# Nanobody substitutions against a bacterial DUF2185 protein

The target was a bacterial DUF2185 domain-containing protein, and the sequence used may be one domain of it. Its site combined strands bearing hydrophobic side chains, an aspartate-rich loop, and another loop leading into a helix.

Target sequence: MKFPFEDAPNMATITCCHVIDREKPILYVSHDADDGMWQFLCGEVHELEDGKIVSLYKIFDMDNTVGALYKMPCGYCAERAAVTEGWTIRKK

Starting nanobody (VHH) sequence: QLQLVESGGGLVQAGGSMRLSCAASGTVILIRVGWHRQAPGKQRELVAKINIQSSSYDDSVKGRFTISRDNTKNTVYLQMNSLKVEDTAVYYCAATWLGFEEYSVWGQGTQVTVSS

Structure prediction before any mutation:
């Protein structure tokens, strides 16, 4: 899949250390209402110190299956049980 | 345990300036931070917020207050200029928890008193 997001590839996004360290997959995605920020998280309970900042392109390069959410509007989040499963999208 | 600590408050004459600081304990990187204030008898209100790429302000402080961050010190600041008596309040910094947009980690507050 080509990079499908309308956001710039260098847009900053929030992820967790578990994703960046490749310990756990991306299982939760949020497109935040207040500021349009994307969050790509492993779905575990996090401490604030787990947060990391990376480009949107870096996230897509690590896991291009998040690209399926490119039309998900602000104020929505998506969850899945595994990388091989589809996303369940809900309004936050 | 994560803690946010505000500092820099005090007494200032109307028209004056003051800078508040918000520091996090440990190695936490402050990504999304809001400065809030609460005057006696009023509800707490957001006055300024910052994420990595942008900041925004309540209309009542726009042009007078500036939120900024210093990544080397892991500190977020609120520069308050042209202070008015109505800016008198306890000022709180707060951060969002990962996966949430609501402010869920709060500091203890610092008093700002603007005298006429």
């Amino acid at each position: 899949m080509k990079f499908p997001f309308e956001d710039a590839p260098n847009m900053a996004t929030i992820t967790c250390c578990h994703v960046i360290d490749r310990e756990k997959p991306i299982l939760y995605v949020s497109h935040d209402a207040d500021d349009g920020m994307w969050q790509f998280l492993c779905g575990e309970v996090h401490e604030l110190e787990d947060g990391k900042i990376v480009s949107l392109y870096k996230i897509f390069d690590m896991d291009n299956t998040v690209g399926a959410l490119y039309k998900m509007p602000c104020g929505y989040c998506a969850e899945r049980a595994a990388v091989t499963e589809g996303w369940t999208i809900r309004k936050k | 345990q994560l803690q946010l600590v505000e500092s820099g408050g005090g007494l200032v004459q109307a028209g004056g300036s003051m800078r508040l600081s918000c520091a996090a304990s440990g190695t936490v990187i402050l990504i999304r931070v809001g400065w809030h204030r609460q005057a006696p008898g009023k509800q707490r209100e957001l006055v300024a917020k910052i994420n990595i790429q942008s900041s925004s302000y309540d209309d009542s402080v726009k042009g007078r207050f500036t939120i900024s961050r210093d990544n080397t010190k892991n500190t977020v600041y609120l520069q308050m200029n042209s202070l008015k008596v109505e800016d008198t309040a306890v000022y709180y910094c707060a951060a969002t928890w990962l996966g949430f947009e609501e402010y869920s980690v709060w500091g203890q507050g610092t008093q700002v008193t603007v005298s006429s």

All structures and binding outcomes described here were computed, not measured. Numbering runs sequentially along each chain rather than by an antibody scheme. Target residues are always labelled as such, and all others belong to the binder.

## Contacts across the three CDRs

The first mutant combined T to E at position 27, N to T at position 51, Q to L at position 53 and F to R at position 100. T27 had no stable partner, N51 hydrogen-bonded to target D35 and lay against target M37, Q53 touched target A12, and F100 grazed target Q39. The modelled interface improved, and this became the working design. T51 kept the hydrogen bond, L53 settled against target D35 and M37, and R32 gained a salt bridge to target D34. E27 only brushed target E49, and R100 had no lasting contact. Leucine beside methionine was a plausible hydrophobic gain, but no substitution could be credited alone.

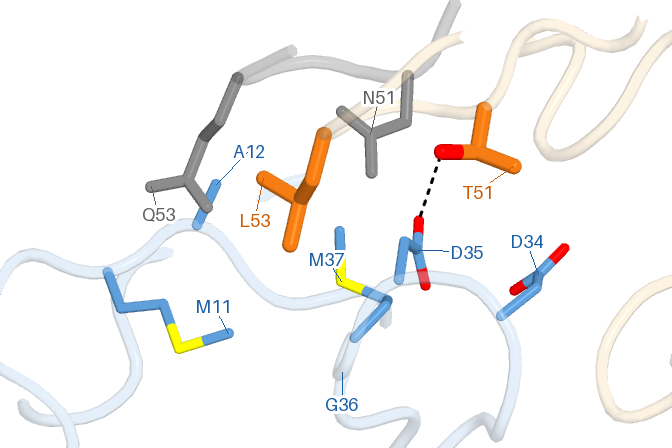
Q to L at position 53 and N to T at position 51 near target A12, D35 and M37, with old side chains gray, new ones orange and target residues blue. Dashes in these pictures mark polar contacts in a single prediction; the description keeps to bonds found in a majority of the models.

The next mutant carried I to P at positions 31 and 52, L to R at position 53 and L to P at position 98. I31 had touched target I14, I52 target M37 and I53, L53 target D35 and M37, and L98 target H46, D50 and G51. The set was predicted to be deleterious. No reliable pose emerged; the prolines may have distorted the loops while removing hydrophobic surface.

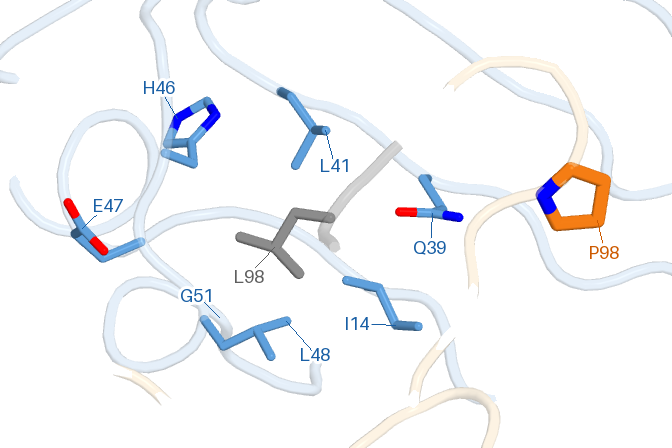
L to P at position 98, laid onto the earlier pose, near target H46, L48 and G51.

## The start of CDR1

E to G at position 27 removed a side chain that only skimmed target E49. The modelled interface deteriorated. G27 had no stable partner, and so small a contact change explained little, although glycine may have loosened the loop.

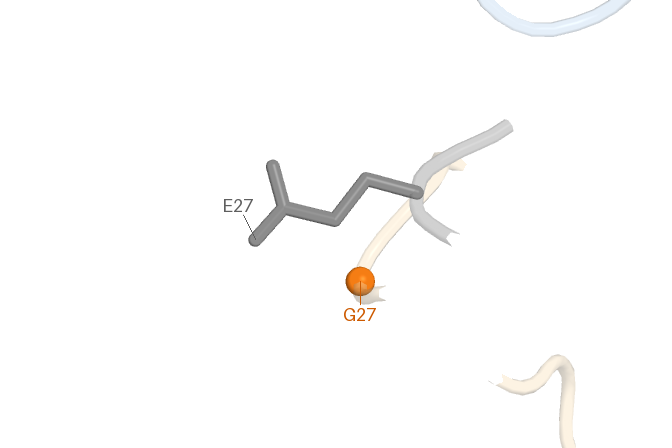
E to G at position 27, with no target residue close enough to draw.

V to R at position 28 replaced a valine resting on target L48 and E49. The substitution was predicted to be deleterious. The binder could not be placed confidently, perhaps because a long, charged side chain suited the leucine poorly despite the neighbouring acid.

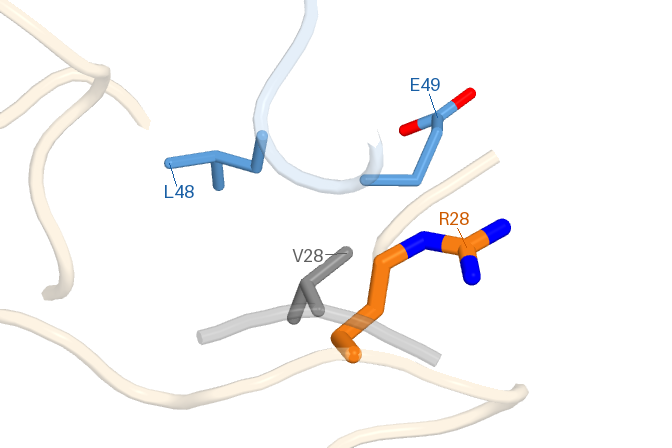
V to R at position 28 beside target L48 and E49.

I to Y at position 29 altered a contact with target I53. The modelled interface deteriorated. The pose became uncertain, so a poor fit of the larger ring remained only a conjecture.

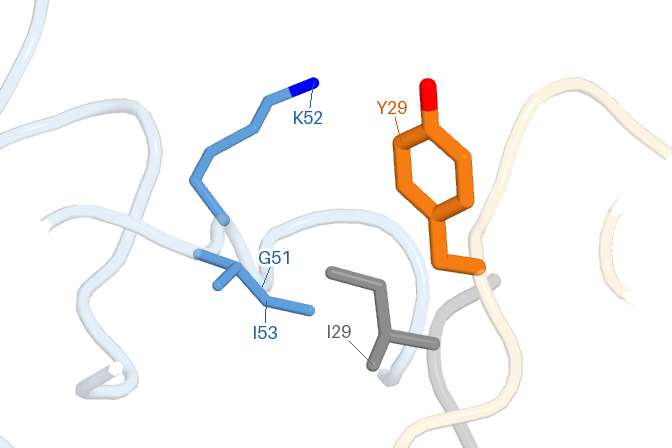
I to Y at position 29 beside target G51, K52 and I53.

## CDR2, the strands and the acidic loop

I to L at position 52 reshaped a side chain lying against target M37 and I53. This was predicted to be beneficial and entered the working design. L52 kept those partners and also reached target I14. Meanwhile, W97 gained target I14, L41 and G51, and L98 left target H46, D50 and G51. Branching farther from the backbone probably helped leucine fill this hydrophobic patch.

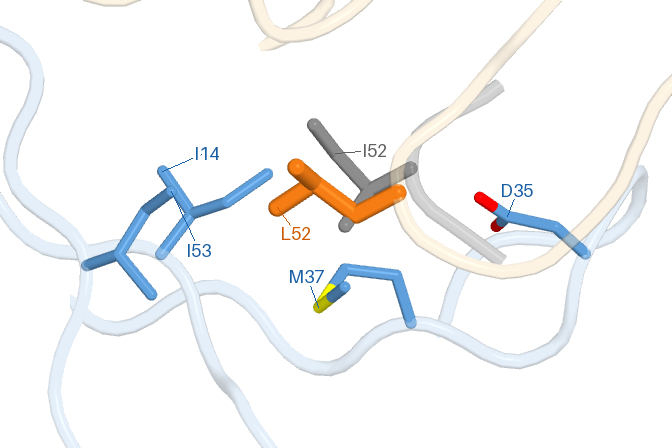
I to L at position 52 among target I14, M37 and I53.

K to D at position 49 reversed the charge of a residue salt-bridged to target D34. The modelled interface deteriorated sharply. D49 sat near that same acid, the pose shifted, and R32 lost its bridge to target D32. Repulsion between carboxylates was the likely cause.

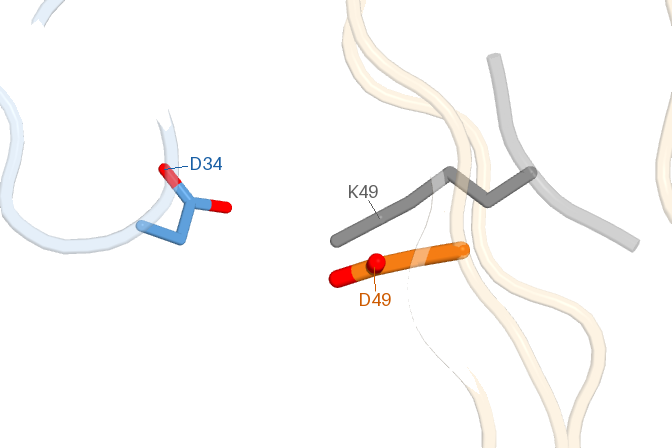
K to D at position 49 beside target D34.

## CDR3 and its neighbouring loops

R to K at position 100 exchanged an arginine that by then lay against target Y28 and formed a salt bridge with target E79. The exchange was predicted to be deleterious. K100 held no persistent contact, suggesting that positive charge alone could not replace the broad, flat guanidinium group.

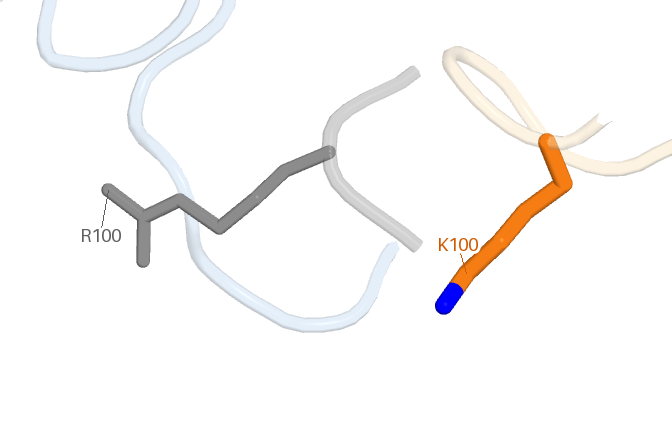
R to K at position 100, with the old binder laid onto the new pose and no target residue close enough to draw.

L to S at position 98 changed a residue whose backbone hydrogen-bonded to target Q39. The prediction was strongly deleterious. S98 scarcely reached that glutamine. Since serine offers the same backbone groups, the leucine side chain had probably helped position the loop.

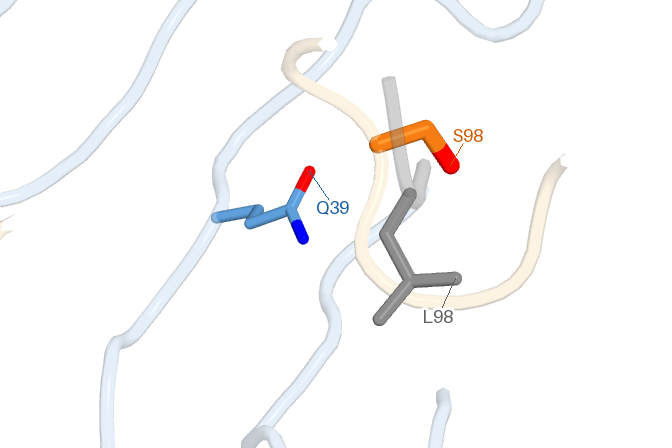
L to S at position 98 beside target Q39.

A to L at position 95 enlarged a side chain touching target L48. The modelled interface deteriorated markedly. L95 still touched that residue, but L52 and W97 lost target I14, and R32 lost its bridge to target D34. Extra bulk at the base of CDR3 may have disturbed the surrounding fit.

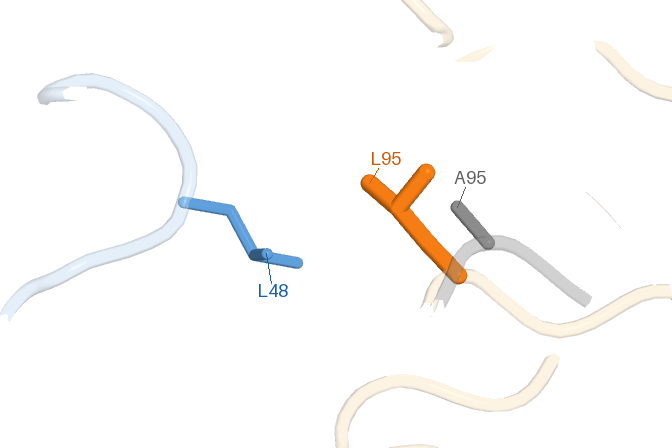
A to L at position 95 beside target L48.

Another mutant joined R to K at position 32, T to S at position 51, L to A at position 52 and L to K at position 98. R32 had bridged target D32 and D34, T51 had hydrogen-bonded to target D35, L52 had covered target I14, M37 and I53, and the L98 backbone had bonded to target Q39. Together they were predicted to be strongly deleterious. No dependable pose remained; losing the hydrophobic leucines was a plausible cause, but was not isolated.

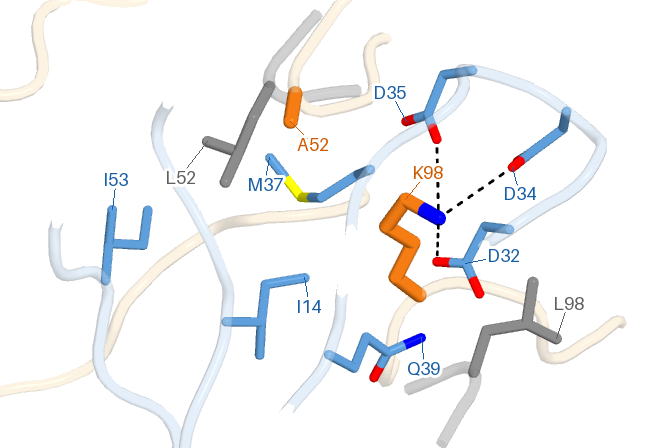
L to K at position 98 and L to A at position 52 near target I14, M37, Q39 and I53.

## The end of CDR1

R to K at position 32 was then made alone, at the residue salt-bridged to target D32 and D34. The modelled interface deteriorated. K32 retained those bridges, while W97 lost target I14, L41 and G51. Arginine's geometry may therefore have mattered beyond its charge.

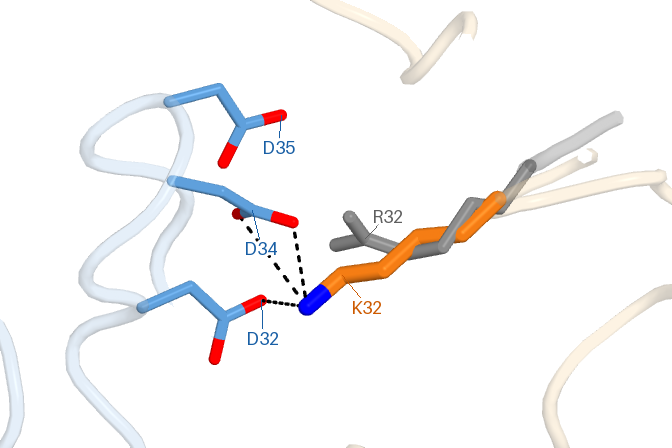
R to K at position 32 beside target D32, D34 and D35.

I to M at position 31 replaced a branched side chain resting on target I14. The modelled interface improved, and the working design took this substitution. The pose shifted: M31 met target L48, and L30 gained target L48, G51 and I53, while V28 left target L48 and E49 and L52 left target I14. Flexible methionine may have helped chiefly by letting its neighbour reach the hydrophobic surface.

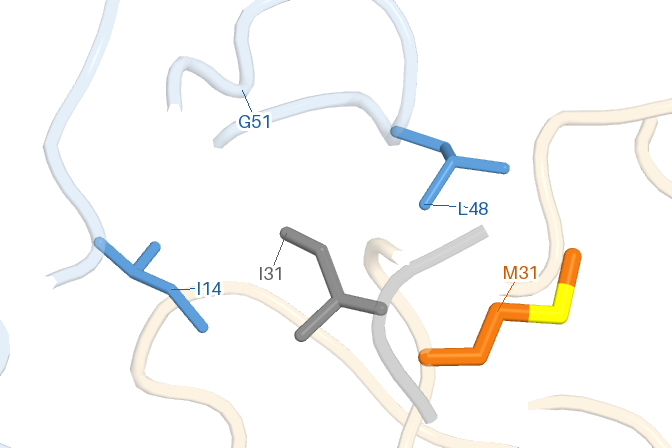
I to M at position 31 near target I14, L48 and G51.

M to P at position 31 changed the residue now touching target L48. This was predicted to be strongly deleterious. P31 lay against target I14, and L30 lost target L48, G51 and I53. Proline's constrained backbone probably prevented the arrangement that methionine allowed.

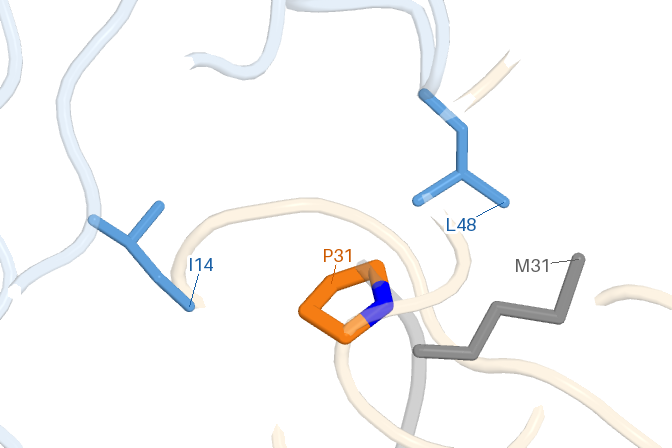
M to P at position 31 near target I14 and L48.

## The tips of CDR2 and CDR3

L to V at position 52 shortened the side chain spanning target M37 and I53. A large deterioration of the modelled interface followed. V52 kept only target M37, the pose moved, and L30 lost its packing. Valine apparently lacked the reach to span the patch.

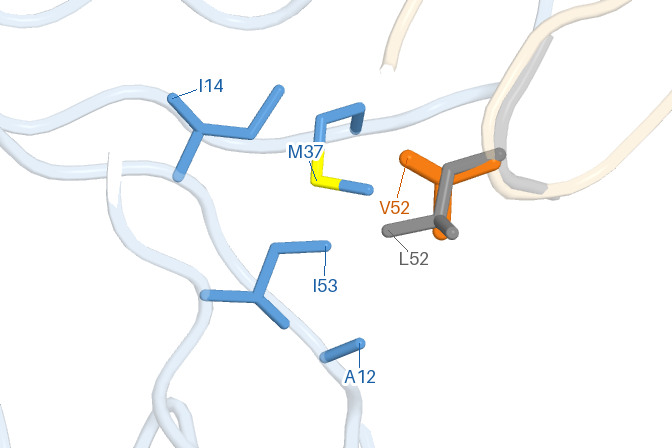
L to V at position 52 near target I14, M37 and I53.

L to V at position 52 was also combined with W to F at position 97, L to W at position 98 and R to N at position 100. L52 had touched target M37 and I53, W97 and R100 had hydrogen-bonded to the backbone of target H46, and L98 had contacted target H46, L48, D50 and G51. The mutant was predicted to be strongly deleterious. W98 added target I14 and L41, and N100 hydrogen-bonded to target G43 and H46, but V52 lost target I53. F97, lacking tryptophan's ring NH, made no hydrogen bond. Valine alone might have accounted for the result, leaving the other effects unresolved.

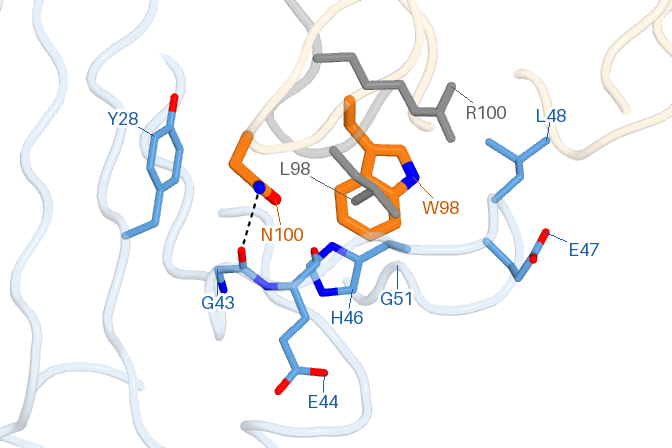
L to W at position 98 and R to N at position 100 near target Y28, G43, H46 and L48.

A CDR2 mutant carried T to S at position 51, L to I at position 52, L to R at position 53 and S to G at position 54. T51 had bonded to target D35, the leucines had together covered target D35, M37 and I53, and S54 had grazed target D34 and D35. The modelled interface deteriorated greatly. S51 kept its hydrogen bond and R53 bonded to the backbone of target D35, but I52 lacked the target M37 contact and R32 lost its bridge to target D34. These losses may have outweighed the new bond, though no single substitution could be blamed.

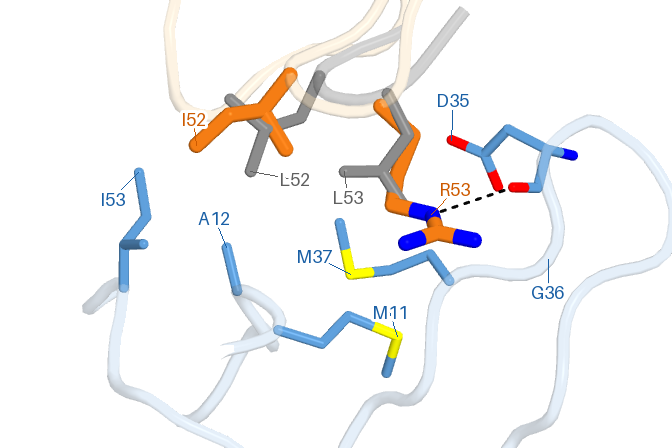
L to R at position 53 and L to I at position 52 near target M11, D35, M37 and I53.

G to F at position 99 added a ring where the backbone hydrogen-bonded to target Q39. It was predicted to be strongly deleterious. In a shifted pose, F99 contacted target I14, L41, H46, L48 and G51, while L98 lost target H46 and L48 and W97 lost its hydrogen bond. The ring seemed to compete with its neighbours for the same surface.

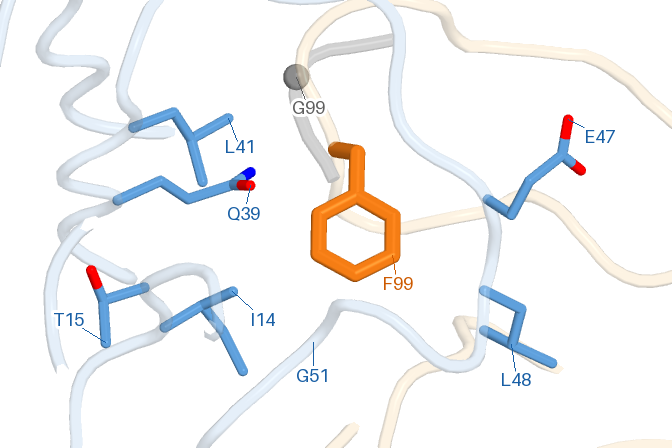
G to F at position 99 near target I14, Q39, L41 and L48.

## The whole interface

The best design overall carried E27, M31, T51, L52, L53 and R100. Its modelled interface was confidently predicted and greatly improved over the start.

Final sequence: QLQLVESGGGLVQAGGSMRLSCAASGEVILMRVGWHRQAPGKQRELVAKITLLSSSYDDSVKGRFTISRDNTKNTVYLQMNSLKVEDTAVYYCAATWLGREEYSVWGQGTQVTVSS

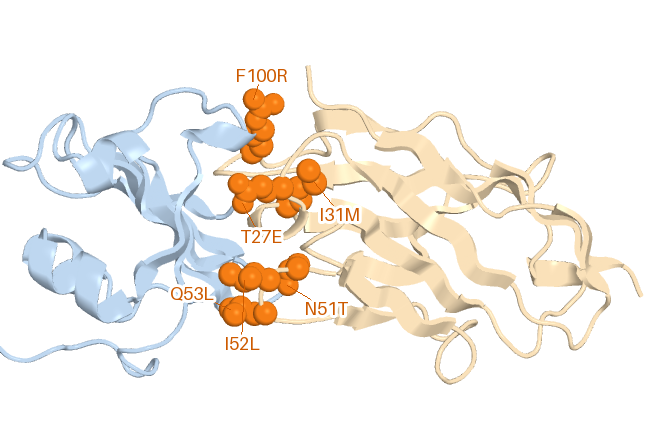
The final complex, with the target pale blue, the binder pale orange and side chains differing from the start as orange spheres.

The predictions favored positive and polar side chains facing the acidic loop: arginine at position 32 for target D32 and D34, lysine at 49 for target D34, and a hydrogen-bonding residue at 51 for target D35. Over target M37, L48 and I53, they favored nonaromatic hydrophobic residues, especially methionine at 31 and leucine at 52, accompanied by I29, L30, L53 and L98. In CDR3, the favored arrangement had W97 and R100 bonded to the backbone of target H46, G99 bonded to target Q39, and E101 paired with target R90.

They disfavored an acid at position 49, added bulk at 29, 95 or 99, smaller side chains at 52 or 98, glycine at 27, arginine at 28 and proline at 31. Even lysine for arginine at 32 or 100 was predicted to be deleterious, so the favored binder matched this target in side-chain shape as well as charge.